The target is an ester cyclase from Actinomycetota.

Target sequence: MSPEELRALVRRHIEAGFNLGDWTVCQETLADDYTAFYGADGEANVGRDEYVKACRFLRKSFPDVNITIEDLVVEGDKVVMRYTERGTLTGRGFLGIEPEGQAYAKPGTTVYRVADGRLAESWGVEDTLGWFRQLGKVPDLG

Starting nanobody binder, numbered sequentially along the chain: QVQLVESGGGLVQAGGSLRLSCAASGSISRYHVLGWYRQAPGKQRELVAAIEFFGYTNYADSVKGRFTLSRDNAKNTVYLQMNSLKPEDTAVYYCNVESEEEYWGQGTQVTVSS

Computed backbone of the complex, before any changes:
Amino acid sequence: MSPEELRALVRRHIEAGFNLGDWTVCQETLADDYTAFYGADGEANVGRDEYVKACRFLRKSFPDVNITIEDLVVEGDKVVMRYTERGTLTGRGFLGIEPEGQAYAKPGTTVYRVADGRLAESWGVEDTLGWFRQLGKVPDLG
Amino acid sequence: QVQLVESGGGLVQAGGSLRLSCAASGSISRYHVLGWYRQAPGKQRELVAAIEFFGYTNYADSVKGRFTLSRDNAKNTVYLQMNSLKPEDTAVYYCNVESEEEYWGQGTQVTVSS
């Protein structure tokens, strides 16, 4: 795939899939064996179906959740997405936090590996402390 | 349909410890939130501890440093380790899990005597 095609794949997954709540598009852009890695050394990881379910679940608390793509950098078979996620806690409570309309902006970075025209892996980091602070809760550190 | 069965409750002296267990009939790796709530007589049900899919946790201020939530995906079990128990911790403790739907256990009584 060309760099333009790689960028288009990520935009389709995010803008046509996740942002619009089109879970068919979201799932179609992911490889069957897609794996999302989070945390140090891949300590947390999930497959395609559980990842899509997590995205759907997030919308129950944040019905307006939206990812703005700030930058897309391509190198080889990888696409680096720098983004800002935004939402408002207006739906179901989140981790026992009551919905009072708390708005957040959560910056993050995800590295995608592309294989066979689909997203095969992702590695991401995001500002979780800032997220909980904006929701009115300081996260427990242990 | 998912069934949750709590165990490990009972009577304990103040300063003591208990470990609550919540066994799920299905895989807990499918749930996006796992947690414990409690309800004392005449009070509203309140959060004790919750953990979400990516490992973010929220503990009630009244239990921080004393209670620890954990999970064992191989055993489909959620645990609540309760240390330094106080009489005000007396309540029915409920296991809660969420995905597309929310499920609750039947509750286990914890009674802390002074």
């Amino acid at each position: 795939m060309s760099p333009e095609e790689l960028r288009a794949l990520v935009r389709r997954h995010i803008e046509a899939g996740f942002n619009l709540g089109d879970w068919t598009v979201c799932q179609e852009t992911l490889a069957d064996d897609y794996t999302a890695f989070y945390g140090a050394d891949g300590e947390a990881n999930v497959g395609r179906d559980e990842y899509v379910k997590a995205c759907r679940f997030l919308r129950k608390s944040f019905p307006d959740v939206n990812i703005t793509i700030e930058d897309l950098v391509v190198e080889g078979d990888k696409v680096v997405m720098r983004y800002t996620e935004r939402g408002t806690l207006t739906g179901r409570g989140f981790l026992g936090i009551e919905p009072e309309g708390q708005a957040y902006a959560k910056p993050g970075t995800t590295v995608y590996r592309v294989a066979d025209g689909r997203l095969a892996e992702s590695w991401g980091v995001e500002d979780t402390l800032g997220w909980f602070r904006q929701l009115g809760k300081v996260p427990d550190l242990g | 349909q998912v069934q949750l069965v709590e165990s490990g409750g009972g009577l304990v002296q103040a300063g003591g410890s208990l470990r609550l267990s919540c066994a799920a009939s299905g895989s807990i790796s499918r749930y996006h939130v796992l947690g414990w709530y409690r309800q004392a007589p005449g009070k509203q049900r309140e959060l004790v501890a919750a953990i979400e899919f990516f490992g973010y946790t929220n503990y009630a201020d009244s239990v921080k440093g004393r209670f620890t939530l954990s999970r064992d995906n191989a055993k489909n079990t959620v645990y609540l380790q309760m240390n330094s128990l106080k009489p005000e911790d007396t309540a029915v403790y409920y296991c809660n899990v969420e995905s597309e739907e929310e499920y609750w256990g039947q509750g286990t009584q914890v009674t802390v005597s002074s």

All structures and binding changes here come from a computational model assessing predicted interfaces, not from measurement.

Versus the template (the best design so far), E52R is predicted to bind worse. The binder's Glu52, in CDR2, rests against target Leu95, whereas the arginine mutant finds no reliable pose. A long, positive side chain may fit poorly beside this leucine. The template stays.

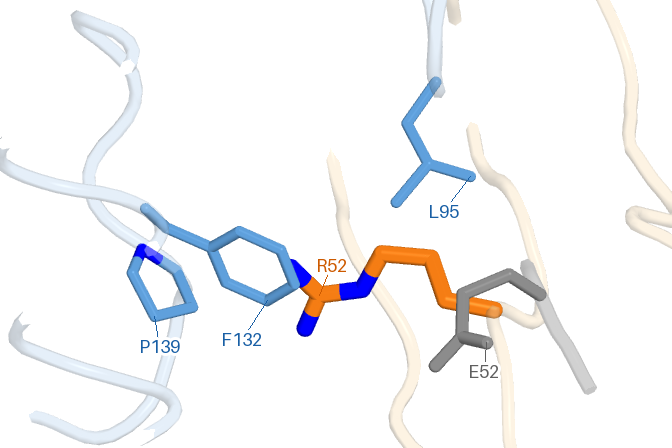
E52R near target Leu95, Phe132 and Pro139, with the old side chain gray, the new one orange and target residues blue. Here and below, any dashes link polar atoms that lie close in one sampled model; the description keeps to bonds found in a majority of the models.

If E98D is made, binding is likely to be comparable. The shorter acid in CDR3 still lies against target Phe57 and forms the salt bridge with target Arg92, so either length seems to serve. Glu98 is retained.

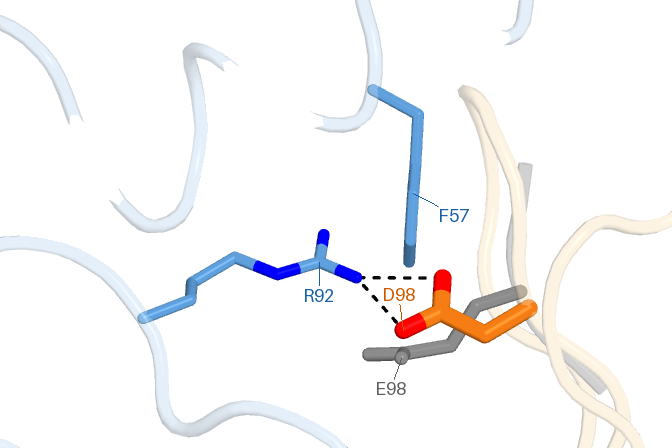
E98D with target Phe57 and Arg92.

In the Y56F mutant, the modelled interaction is strengthened. Tyr56 in CDR2 hydrogen-bonds to target Glu126 and Thr128 and touches Trp131 and Phe132. Without the hydroxyl the pose shifts, and the ring settles against target Thr128, Phe132, Pro139 and Leu141. This largely nonpolar seat may make up for the lost hydrogen bonds. The mutant becomes the template.

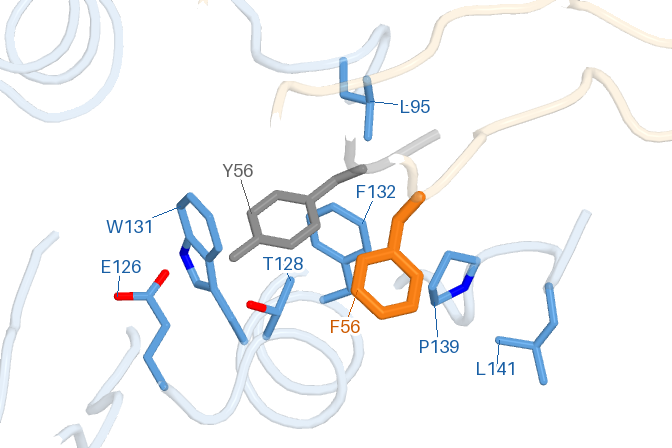
Y56F with target Glu126, Thr128, Trp131, Phe132, Pro139 and Leu141.

Predicted affinity increases following H32F+S99D. In this template, His32 of CDR1 has no stable contact, while phenylalanine covers target Lys53, Ala54 and Phe57, a helical surface suited to a hydrophobic ring. Asp99 in CDR3 keeps serine's backbone hydrogen bond to target Arg92, which also gains a salt bridge with binder Glu102. Either edit could be responsible, and both are carried forward.

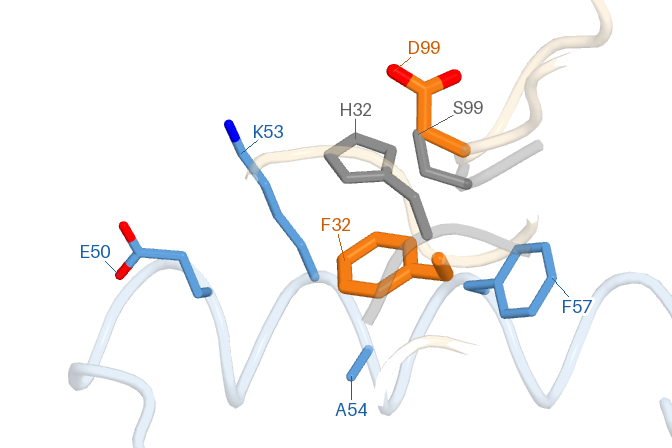
H32F+S99D, with target Glu50, Lys53, Ala54 and Phe57.

With F54D+F56Y, predicted binding suffers badly. The template's CDR2 rings touch target Tyr38 (from Phe54) and Thr128, Phe132 and Pro139 (from Phe56), but the mutant has no dependable pose. A charge replacing a packed ring could be costly, though this pair alone cannot assign the loss. Neither edit is kept.

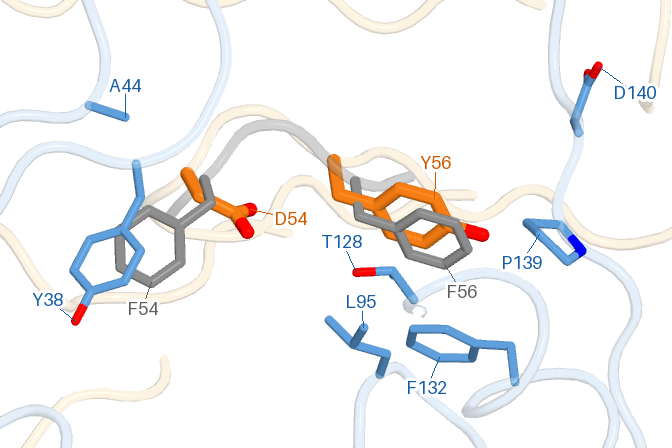
F54D+F56Y overlaid on the template's pose, with target Tyr38, Thr128, Phe132 and Pro139.

Against the template, E101P is predicted to bind far worse. Glu101 in CDR3 only grazes target Arg92, yet the mutant cannot be placed with confidence. So light a contact hardly explains this; proline's rigid backbone may distort the loop. Glu101 stays.

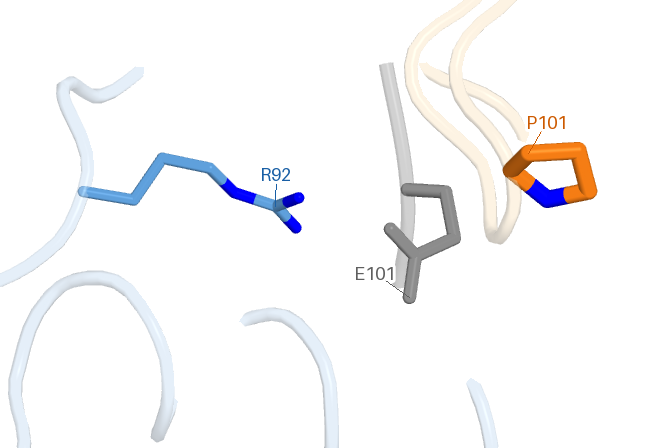
E101P with target Arg92.

If R30T+F54Y is made, binding is expected to be similar. Arg30 in CDR1 merely brushes target Glu50, and threonine makes no lasting contact. Tyr54 meets target Tyr38 as phenylalanine does, so preserving the ring is probably enough. The template is unchanged.

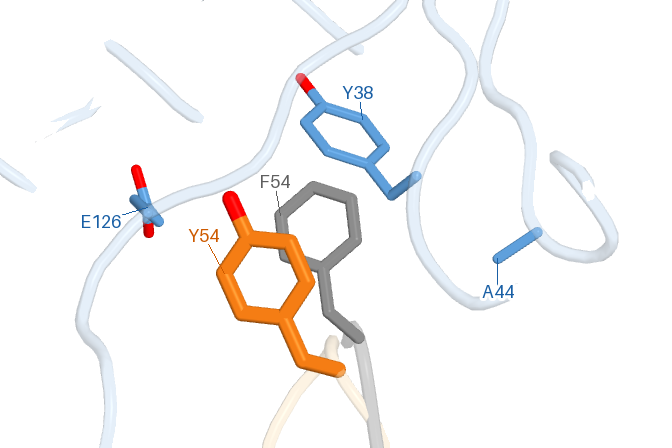
F54Y with target Tyr38, Ala44 and Glu126.

In the F32R+V33M mutant, the computed interaction is preserved. Binder Arg32 leaves target Lys53 and Ala54, lies along Phe57 and Lys60, and hydrogen-bonds to Ser61 and the Phe57 backbone. Its neighbor Met33 keeps target Leu95 while trading Phe57 for Phe94. Binder Glu102 loses its hold on target Arg92, so gains and losses may cancel. The pair is not adopted.

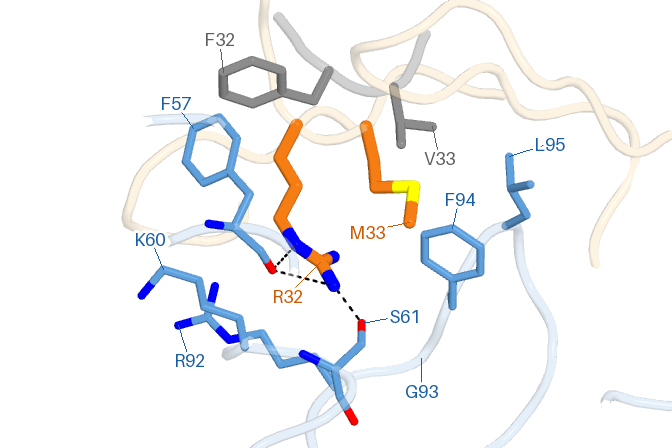
F32R+V33M with target Phe57, Lys60, Ser61, Phe94 and Leu95.

Predicted affinity is maintained following E102Q. Glutamine at this CDR3 position gives up the salt bridge to target Arg92 but still lies against it, suggesting that the charge adds little overall. The template keeps Glu102.

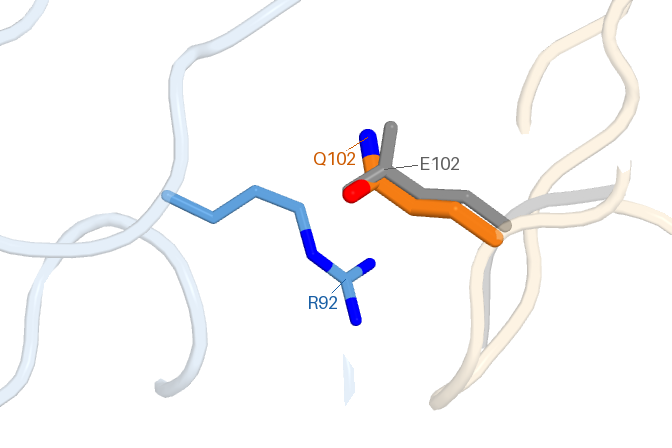
E102Q with target Arg92.

With F56Y alone, modelled binding is essentially unaffected. Tyrosine holds the ring's contacts with target Thr128, Phe132 and Pro139 and adds Leu141, without recovering its original hydrogen bonds. The hydroxyl is tolerated in this template, which points to F54D as the likely source of the earlier pair's loss. Phe56 remains.

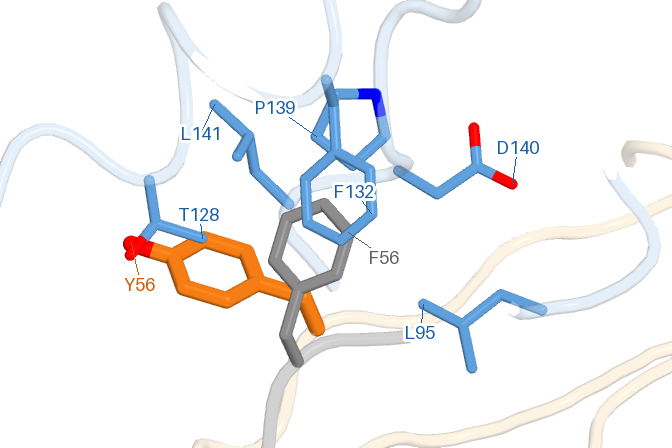
F56Y with target Thr128, Phe132, Pro139 and Leu141.

Versus the template, E52A is predicted to bind better. Alanine touches target Leu95 as glutamate does, and nearby binder Phe54 now reaches target Trp131 and Phe132. Considering the arginine result too, a small, uncharged residue probably lets CDR2 sit more snugly on this hydrophobic surface. Although binder Glu102 loses its salt bridge to target Arg92, the mutant becomes the template.

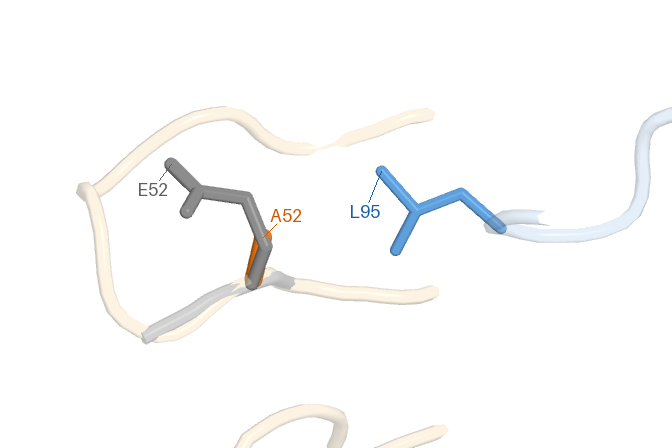
E52A with target Leu95.

If N58I+E102W is made, binding is likely to be much poorer. Asn58 in CDR2 hydrogen-bonds to the backbone of target Leu95; isoleucine cannot, and touches target Phe132 instead. Trp102 still meets target Arg92, while binder Ala50 loses target Leu95 and binder Glu100 stops packing against target Arg56. The edits' shares cannot be separated, and both are dropped.

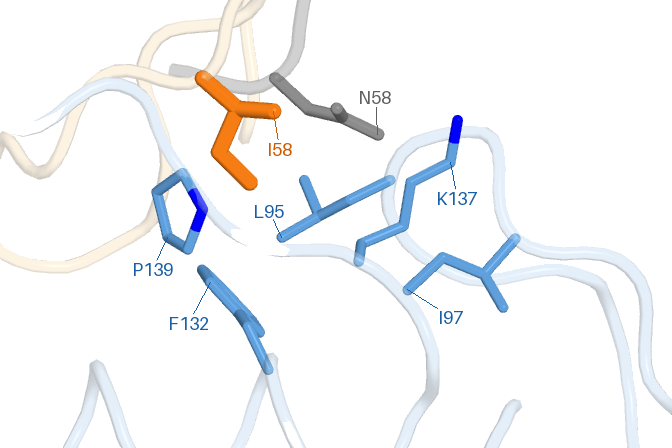
N58I with target Leu95, Ile97, Phe132, Lys137 and Pro139.

In the N58H mutant, the predicted interaction is weakened. Histidine leans on target Lys137 instead of bonding to the Leu95 backbone. Binder Ala50 loses target Leu95, binder Phe54 loses target Trp131 and Phe132, and binder Arg30 approaches the like-charged target Lys53. The ring may be too bulky here, and Asn58 stays.

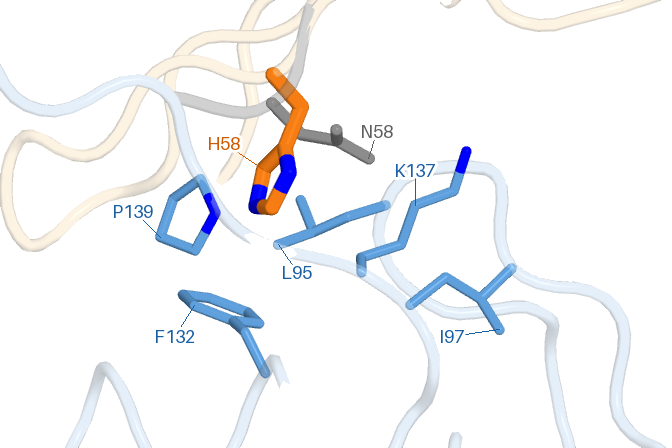
N58H with target Leu95, Ile97, Phe132 and Lys137.

Computed affinity decreases sharply following F32W. Tryptophan keeps target Ala54 and Phe57 but not Lys53, and binder Glu100 loses a backbone hydrogen bond to target Arg92. The broad indole may fit this helix poorly and disturb CDR3. Phe32 is retained.

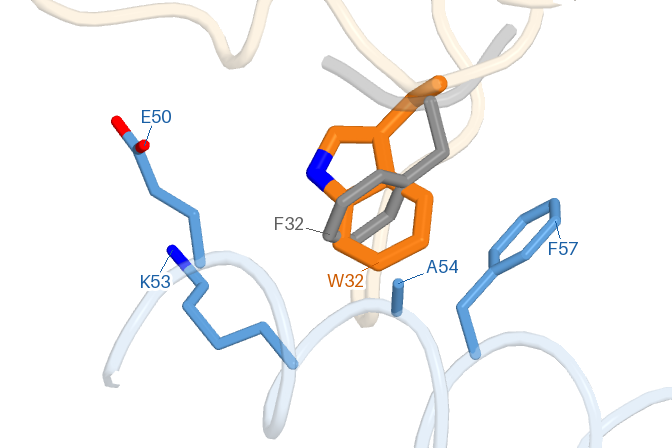
F32W with target Glu50, Lys53, Ala54 and Phe57.

With E102N, predicted binding suffers greatly. Glutamate lies against target Arg92, whereas the shorter asparagine scarcely reaches it. Since glutamine was tolerated earlier, reach seems more important than charge, though this small contact change hardly accounts for so large a drop. The template stands.

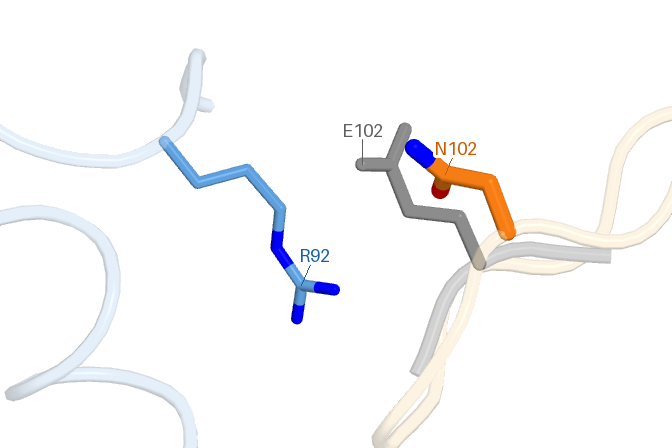
E102N with target Arg92.

Compared with the template, F32Y is predicted to bind worse. Tyrosine keeps target Ala54 and Phe57 and adds a hydrogen bond to the backbone of target Glu50, but loses Lys53. Accommodating the hydroxyl may pull the ring from its best seat. Phe32 stays.

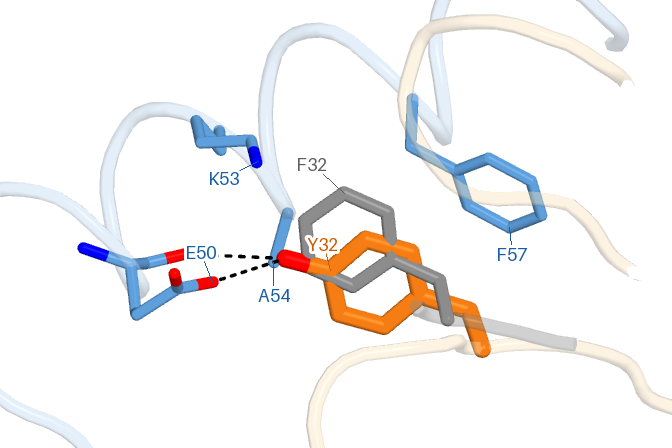
F32Y with target Glu50, Lys53, Ala54 and Phe57.

If N58V is made, binding is likely to be comparable. Valine exchanges the hydrogen bond to target Leu95 for contact with target Lys137, with the same losses elsewhere as histidine. The contacts therefore do not explain the difference between them, though valine's smaller size may help. That hydrogen bond appears dispensable, but the template keeps Asn58.

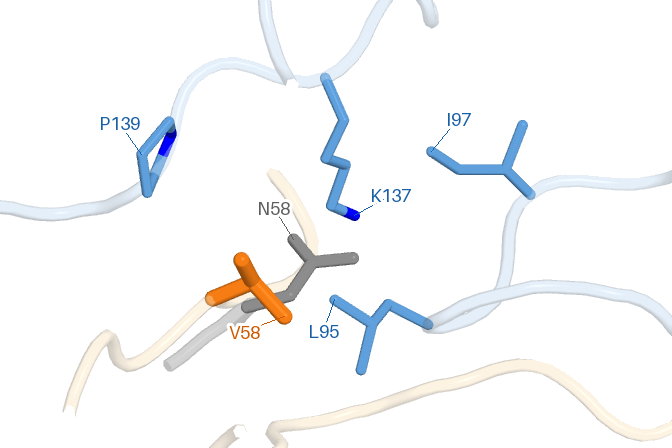
N58V with target Leu95, Ile97, Lys137 and Pro139.

In the E102Q mutant of the present template, the modelled interaction is strengthened. Both side chains lie against target Arg92, so the contacts show no clear cause. Unlike in the earlier test, glutamate has no salt bridge to surrender, which may favor a neutral residue of equal length. The edit is kept.

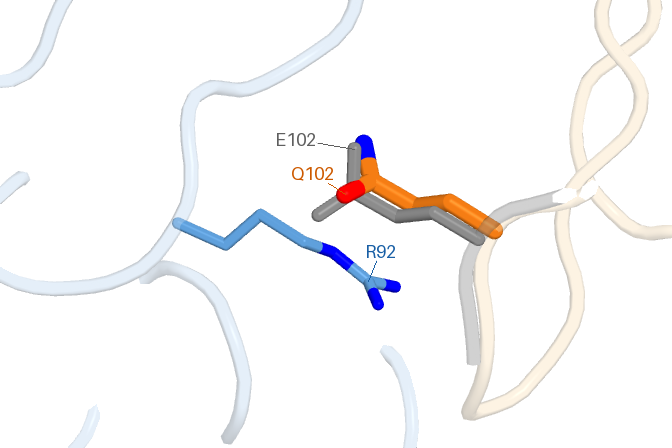
E102Q with target Arg92.

The best design overall carries H32F+E52A+Y56F+S99D+E102Q. It is predicted to bind far better than the start, with a confidently modelled interface.

Final sequence: QVQLVESGGGLVQAGGSLRLSCAASGSISRYFVLGWYRQAPGKQRELVAAIAFFGFTNYADSVKGRFTLSRDNAKNTVYLQMNSLKPEDTAVYYCNVEDEEQYWGQGTQVTVSS

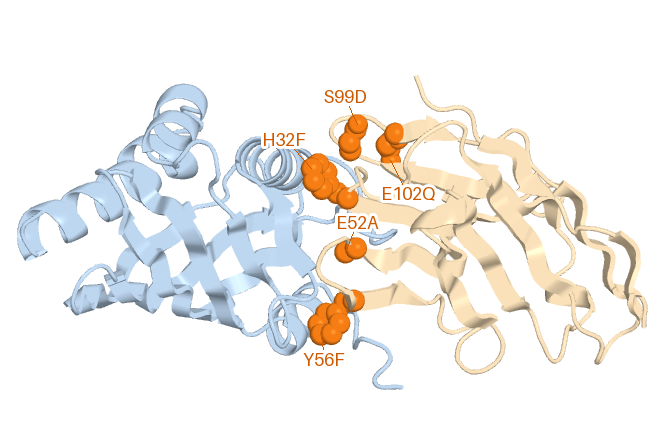
The final complex, with the target pale blue, the binder pale orange and side chains that differ from the start as orange spheres.

For this target, the predictions favor hydrophobic packing in CDR1 and CDR2, bordered by polar contacts. Phenylalanine at binder position 32 suits the helix bearing target Lys53, Ala54 and Phe57. Small nonpolar residues, binder Val33, Ala50 and Ala52, gather around target Leu95. Aromatic rings at binder positions 53, 54 and 56 cover target Tyr38, Trp131, Phe132 and Pro139, with phenylalanine at 56 equal or superior to tyrosine. Asparagine or valine serves at 58, and framework Asp61 pairs with target Lys137.

In CDR3, the favored design meets the target's arginines with acids: Glu98 (aspartate also serves) pairs with Arg92, and Glu100 with Arg56. The backbones of binder residues 99 and 100 also bond to target Arg92, and position 102 does best with the neutral reach of glutamine.

In the binder, the predictions argue against tryptophan or tyrosine at 32, arginine at 52, histidine at 58, proline at 101, asparagine at 102, the pair N58I+E102W and probably aspartate at 54.